The target is the mRNA nuclease HepT from Shewanella oneidensis.

Target sequence: MNDIIINKIATIKRCIKRIQQVYGDGSQFKQDFTLQDSVILNLQRCCEACIDIANHINRQQQLGIPQSSRDSFTLLAQNNLITQPLSDNLKKMVGLRNIAVHDYQELNLDIVVHVVQHHLEDFEQFIDVIKAE

Starting nanobody, numbered sequentially rather than by an antibody scheme: ELQLVESGGGLVQAGGSLTVSCAASGRISEFAGIAWSRQAPGKERELVAGIFWGVIIKYADTVKGRFTISRDNAKNTLYLQMNSLKPEDTAMYYCAAGDSYGHSSLAGYDYWGQGTQVTVSG

All structures and binding outcomes here are computed predictions, with no experiment behind them.

## Round 1

Is S29K + D99T favourable or unfavourable for the nanobody's predicted binding?

Neither; it looks neutral, so the starting design remains the template, the best design so far. K29 keeps a backbone hydrogen bond to target K92 but loses serine's bond to D88. T99 rests against target R70 where aspartate made a salt bridge. New hydrogen bonds from CDR3 to target N98 and E106 may offset these losses.

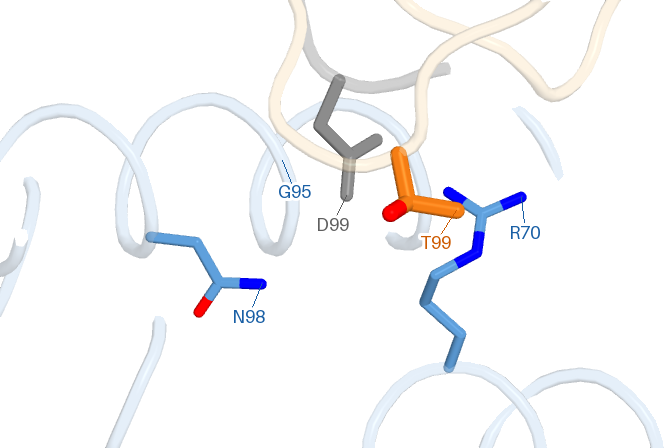
D99T near target R70, G95 and N98, with the old side chain gray, the new one orange and target residues blue. Each close-up shows one of several predicted models, with close polar atoms joined by dashes; some don't hold up in repeat predictions, and the text doesn't count them.

## Round 2

Would dropping F52V + W53Y mean missing a better binder?

No, it is predicted to bind about as well as the template, which stays. V52 still touches target I111. Y53 keeps tryptophan's contacts with target K92, I111, H114, V115 and H119, but loses M93 and the hydrogen bond to H119. A smaller aromatic ring seems able to cover most of this largely nonpolar patch.

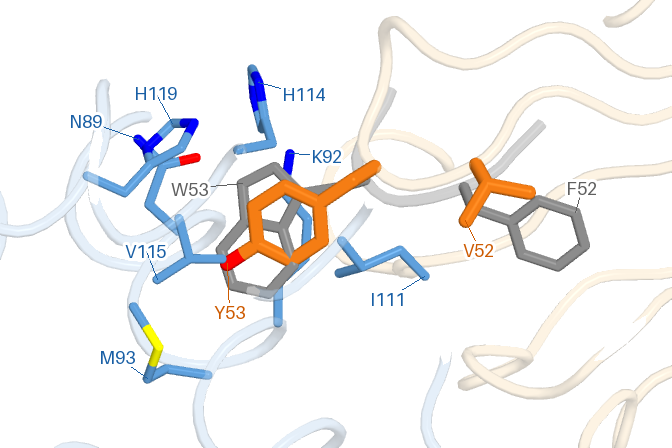
F52V + W53Y beside target K92, M93, I111, H114, V115 and H119.

## Round 3

Which way does predicted binding move with I56H + D99Q?

Sharply downward. H56 gives up packing against target I111 and hydrogen-bonds to N108. Neutral Q99 cannot keep the salt bridge to target R70, and binder E30 also loses its bonds to that arginine, which pairs with the binder's D110 instead. Either the lost nonpolar contact or the rearranged charges could be responsible.

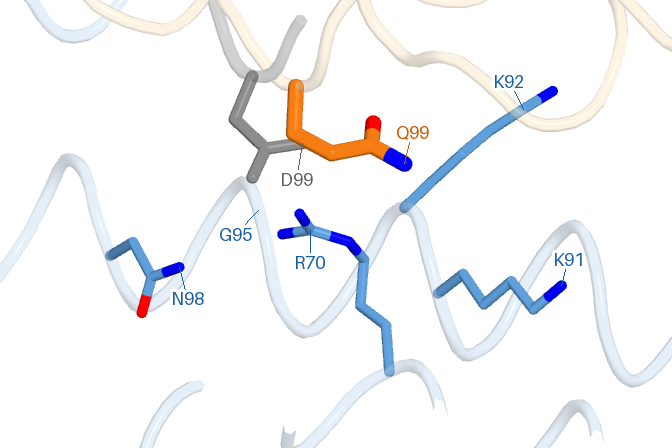
D99Q among target R70, K91, K92, G95 and N98.

## Round 4

How does F31D + K58A change predicted affinity?

It probably lowers it a great deal. The F31 ring lies against target R70, whereas D31 only grazes K92. A58 has neither the reach nor the charge for lysine's salt bridge to target D110. Binder E30 also lets go of R70, so contacts suffer in both CDR1 and CDR2, and neither change can be blamed alone.

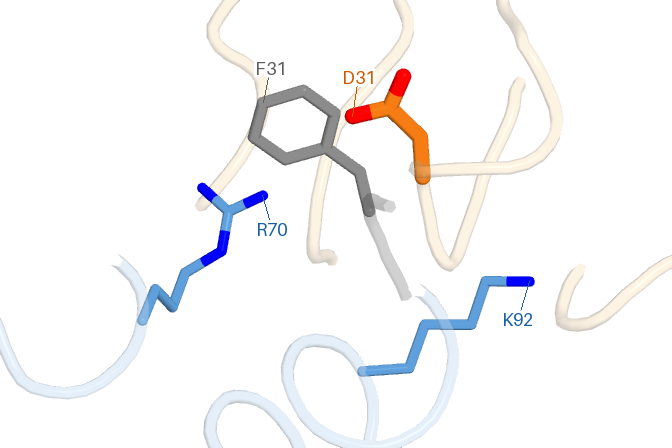
F31D with target R70 and K92.

## Round 5

Is predicted binding increased, decreased or unchanged by R27Y + W53R?

Greatly decreased. The complex cannot be modelled reliably, so there are no new contacts to read. Plausibly, tyrosine forfeits R27's salt bridge to target D88, while arginine brings a positive charge beside target K92 and onto the nonpolar M93, I111 and V115 that W53 covers.

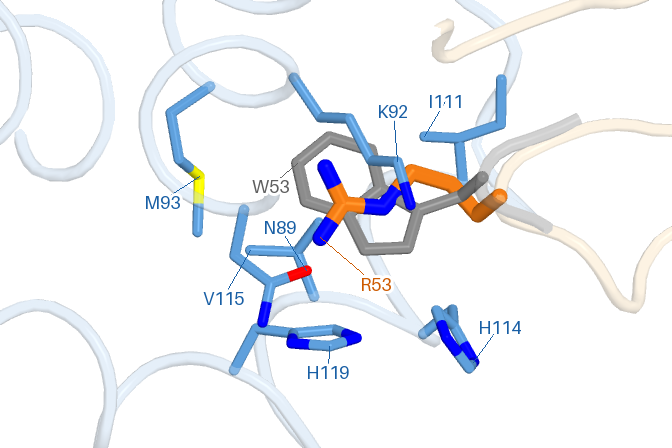
W53R with target K92, M93, I111, H114, V115 and H119.

## Round 6

Is D99L + Y101L favourable or unfavourable for predicted binding?

Unfavourable. L101 preserves packing with target G95, L96, I99 and I111, but cannot make tyrosine's hydrogen bonds to the backbone of K92 and L96. L99 touches target R70 without pairing with its charge, and binder W53 loses target I111 and its bond to H119. The losses may simply add up.

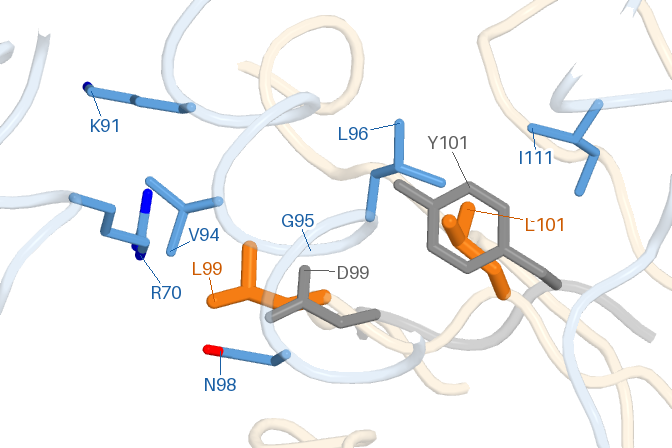
D99L + Y101L near target R70, G95, L96 and I111.

## Round 7

Would leaving out D99N + Y101K mean missing a better binder?

No, predicted binding declines slightly. N99 keeps contact with target G95 but loses the R70 salt bridge. K101 leaves the nonpolar surface around target L96, I99 and I111 to form a salt bridge with target D103, which may repay part of the cost.

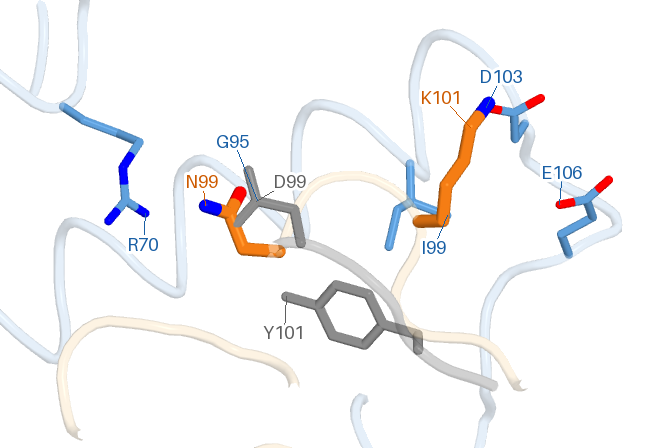
D99N + Y101K near target R70, G95, I99 and D103, with the old binder laid onto the new pose.

## Round 8

Which direction does predicted binding take with R27H + Y101H?

It stays roughly flat, and the template is retained. H27 still meets target Q84 but lacks arginine's salt bridge to D88. H101 stays on target L96, I99 and I111, exchanging tyrosine's hydrogen bonds for a backbone bond to N108. Neither original side chain appears indispensable.

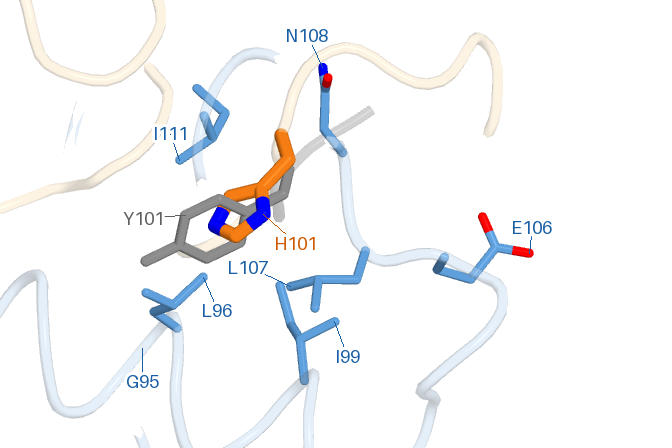
Y101H among target L96, I99, N108 and I111.

## Round 9

How does E30Y + W53E change predicted affinity?

It probably lowers it severely. Y30 only brushes the target, giving up glutamate's salt bridges to R70 and K91. E53 pairs with target K92 but abandons M93, I111, V115 and H119. Binder R27 and S29 also lose target D88. The new salt bridge seems a poor substitute for broad packing and the CDR1 network.

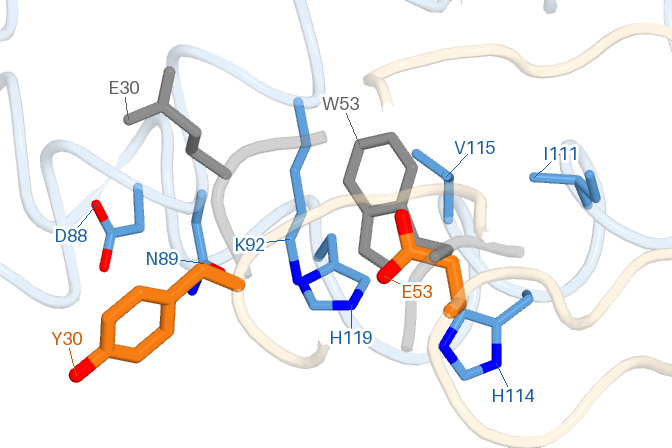
E30Y + W53E with target D88, K92, I111, H114, V115 and H119.

## Round 10

Does F52Y + D110K leave predicted binding increased, decreased or unchanged?

Increased, and both changes enter the template. Y52 touches target I111 more lightly than phenylalanine does, and binder position 110 makes no lasting target contact as either aspartate or lysine. The contacts do not explain the gain or show which change supplies it.

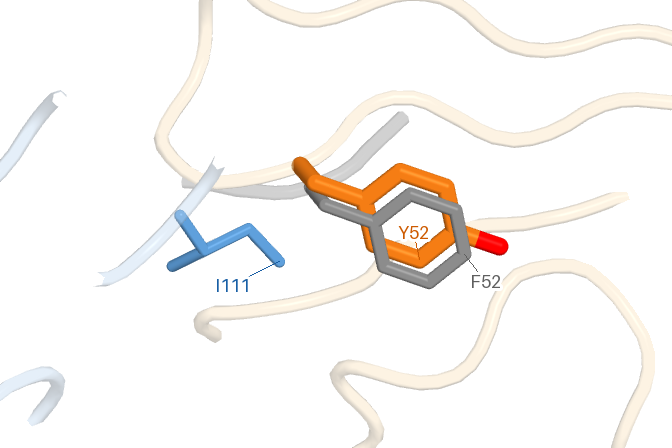
F52Y next to target I111.

## Round 11

Is Y101M + G102A favourable or unfavourable for predicted binding?

Neither, so the template stands. Methionine loses tyrosine's hydrogen bonds to the target backbone but adds G95 and I99 to its packing on L96 and I111. A102 reaches target E106, while binder K58 loses its salt bridge to target D110. Gains and losses appear to balance.

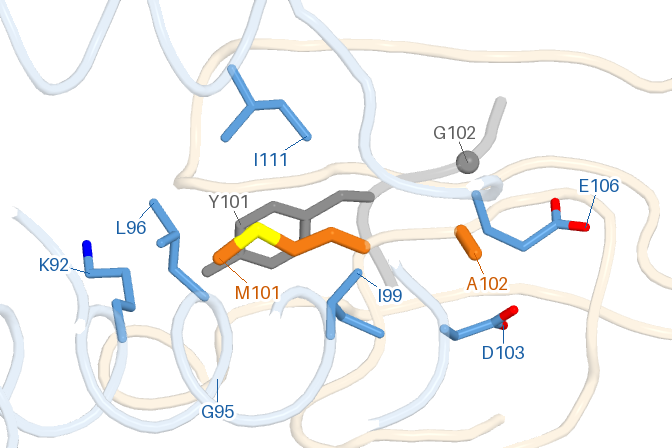
Y101M + G102A near target G95, L96, I99, E106 and I111.

## Round 12

Would discarding R27Y + I56M mean missing a better binder?

No, predicted binding falls steeply. Y27 loses the salt bridge to target D88 and scarcely reaches Q84. M56 keeps target I111 but shifts from H114 toward N108 and D110. Since round 8 tolerates losing the D88 bridge, tyrosine's bulk, the shift at 56 or the accompanying loss of binder E30's bonds to target R70 may matter more.

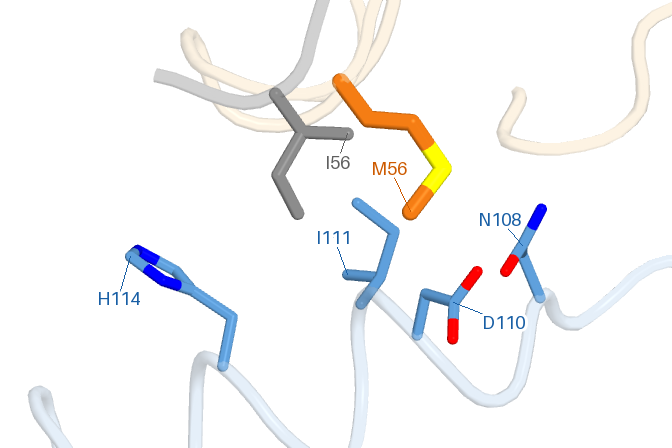
I56M beside target N108, D110, I111 and H114.

## Round 13

Which way does predicted binding move with Y101M + L106V?

Upward, and this becomes the template. M101 gives up tyrosine's bonds to the backbone of target K92 and L96, lies along I99, L107, N108 and I111, and makes a backbone hydrogen bond to N108. A flexible nonpolar chain plausibly suits that surface. Binder position 106 has no stable target contact before or after, yet Y101M brings no gain alongside G102A in round 11, so its partner seems to matter, perhaps through loop shape.

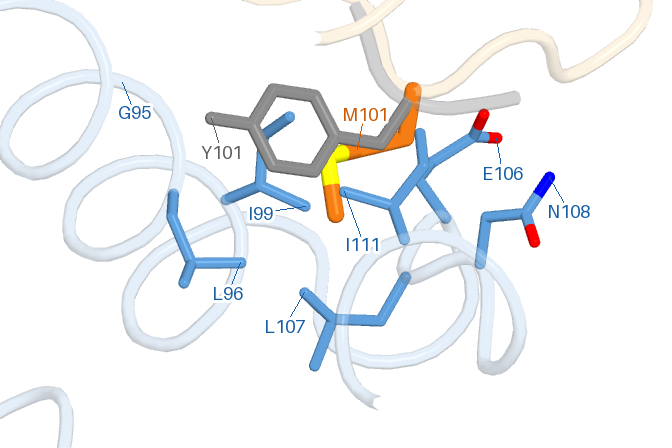
Y101M among target L96, I99, L107, N108 and I111.

## Round 14

How does E30H + W53Y change predicted affinity?

It probably lowers it substantially. H30 hydrogen-bonds to target R70 but loses glutamate's salt bridge to K91. Y53 keeps most of tryptophan's packing and bonds to the backbone of target M93. Because W53Y is tolerated in round 2, the lost negative charge at 30 is the likelier cause, although the template differs and neither change is tested alone.

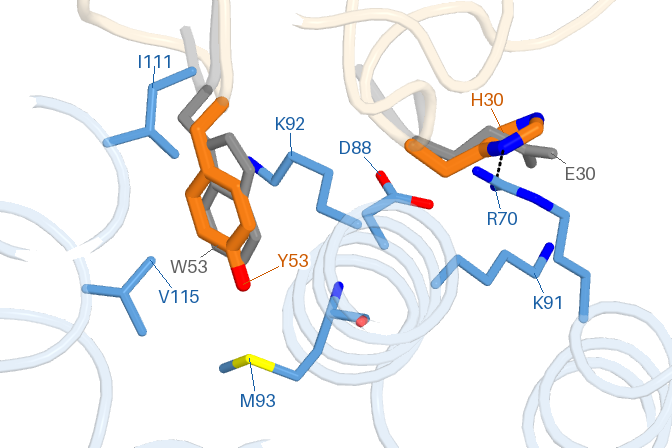
E30H + W53Y with target R70, D88, K91, K92, M93, I111 and V115.

## Round 15

Is predicted binding increased, decreased or unchanged by S100G + H103V?

Increased, so both join the template. G100 lightly touches target I111, where serine has no lasting contact, and V103 grazes L107 in place of histidine's packing on E106. Elsewhere, binder Y52 and K58 gain target L107 as M101 releases it, and W53 regains target H114. The benefit may be indirect, with a more flexible CDR3 letting CDR2 settle closer.

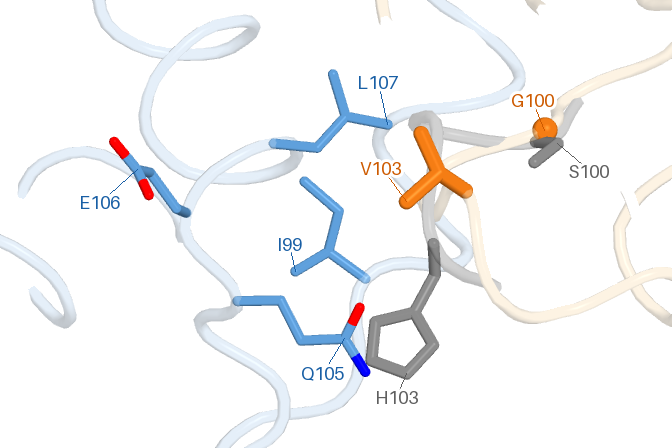
S100G + H103V near target I99, Q105, E106 and L107.

## Round 16

Is S29H + S104Q favourable or unfavourable for predicted binding?

Unfavourable. H29 keeps serine's hydrogen bonds to target D88 and K92 and adds packing on D88. Q104 hydrogen-bonds to target Q105, which serine only skims. These contacts do not account for the decline, a reminder that added contacts need not improve a design.

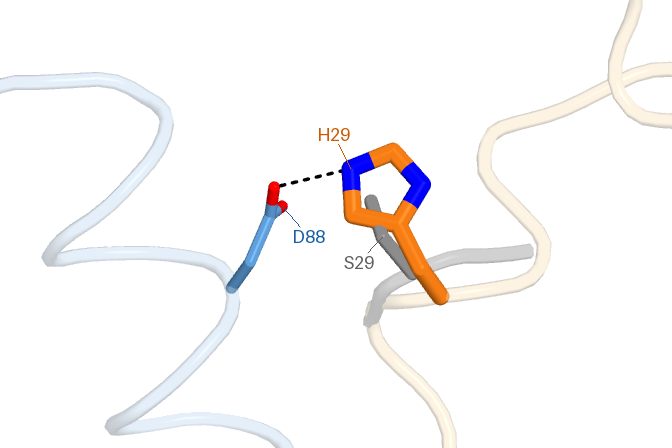
S29H beside target D88.

## Round 17

Would dropping G33A + K58Y mean missing a better binder?

No, predicted binding declines. K58 lies against target L107 and forms a salt bridge with target D110, and tyrosine does neither. Position 33 has no stable target contact in either form. Losing a long, positive side chain beside a target acid is the most direct explanation, though binder Y52 also loses L107 and M101 loses target I111.

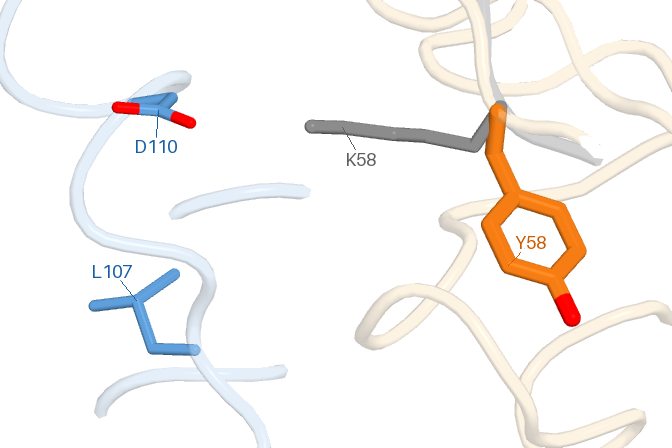
K58Y with target L107 and D110.

## Round 18

Which direction does predicted binding take with G33A + M101I?

It stays about level, and the template is kept. I101 loses the backbone hydrogen bond to target N108 but retains packing on I99, N108 and I111 and adds G95 and L96. A33 again makes no lasting contact, and its tolerance here points toward K58Y as the cost in round 17.

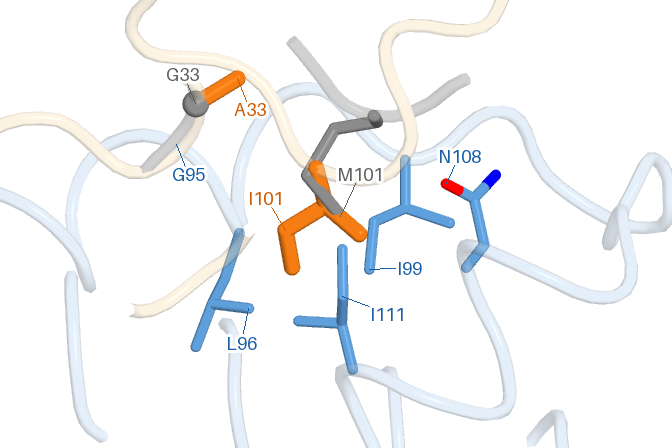
G33A + M101I near target G95, L96, I99, N108 and I111.

## What the predictions favour

The best design carries F52Y + S100G + Y101M + H103V + L106V + D110K and is predicted to bind far better than the start, with a confidently modelled interface.

Final sequence: ELQLVESGGGLVQAGGSLTVSCAASGRISEFAGIAWSRQAPGKERELVAGIYWGVIIKYADTVKGRFTISRDNAKNTLYLQMNSLKPEDTAMYYCAAGDGMGVSSVAGYKYWGQGTQVTVSG

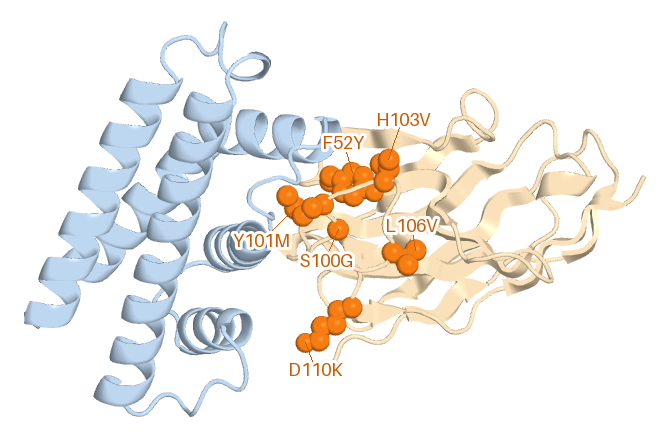
The final complex, with the target pale blue, the binder pale orange and side chains that differ from the start as orange spheres.

In CDR1, the predictions favour charge matching: acidic E30 between target R70 and K91, aromatic F31 against R70, and R27 and small, polar S29 facing target D88. Histidine is tolerated at 27, whereas both designs with tyrosine there fare much worse.

In CDR2, they favour an aromatic at 53 over target M93, I111 and V115, nonpolar I56 against target I111, and positive K58 beside target L107 and D110.

In CDR3, they favour an uncharged side chain such as methionine or isoleucine at 101, on target I99 and I111. Positions with little direct contact also deserve attention, since every improving pair includes one.

Changes come in pairs, so individual blame is uncertain, but the predictions argue against placing a charge at 53, removing the acid at 30, making 31 acidic or replacing the lysine at 58.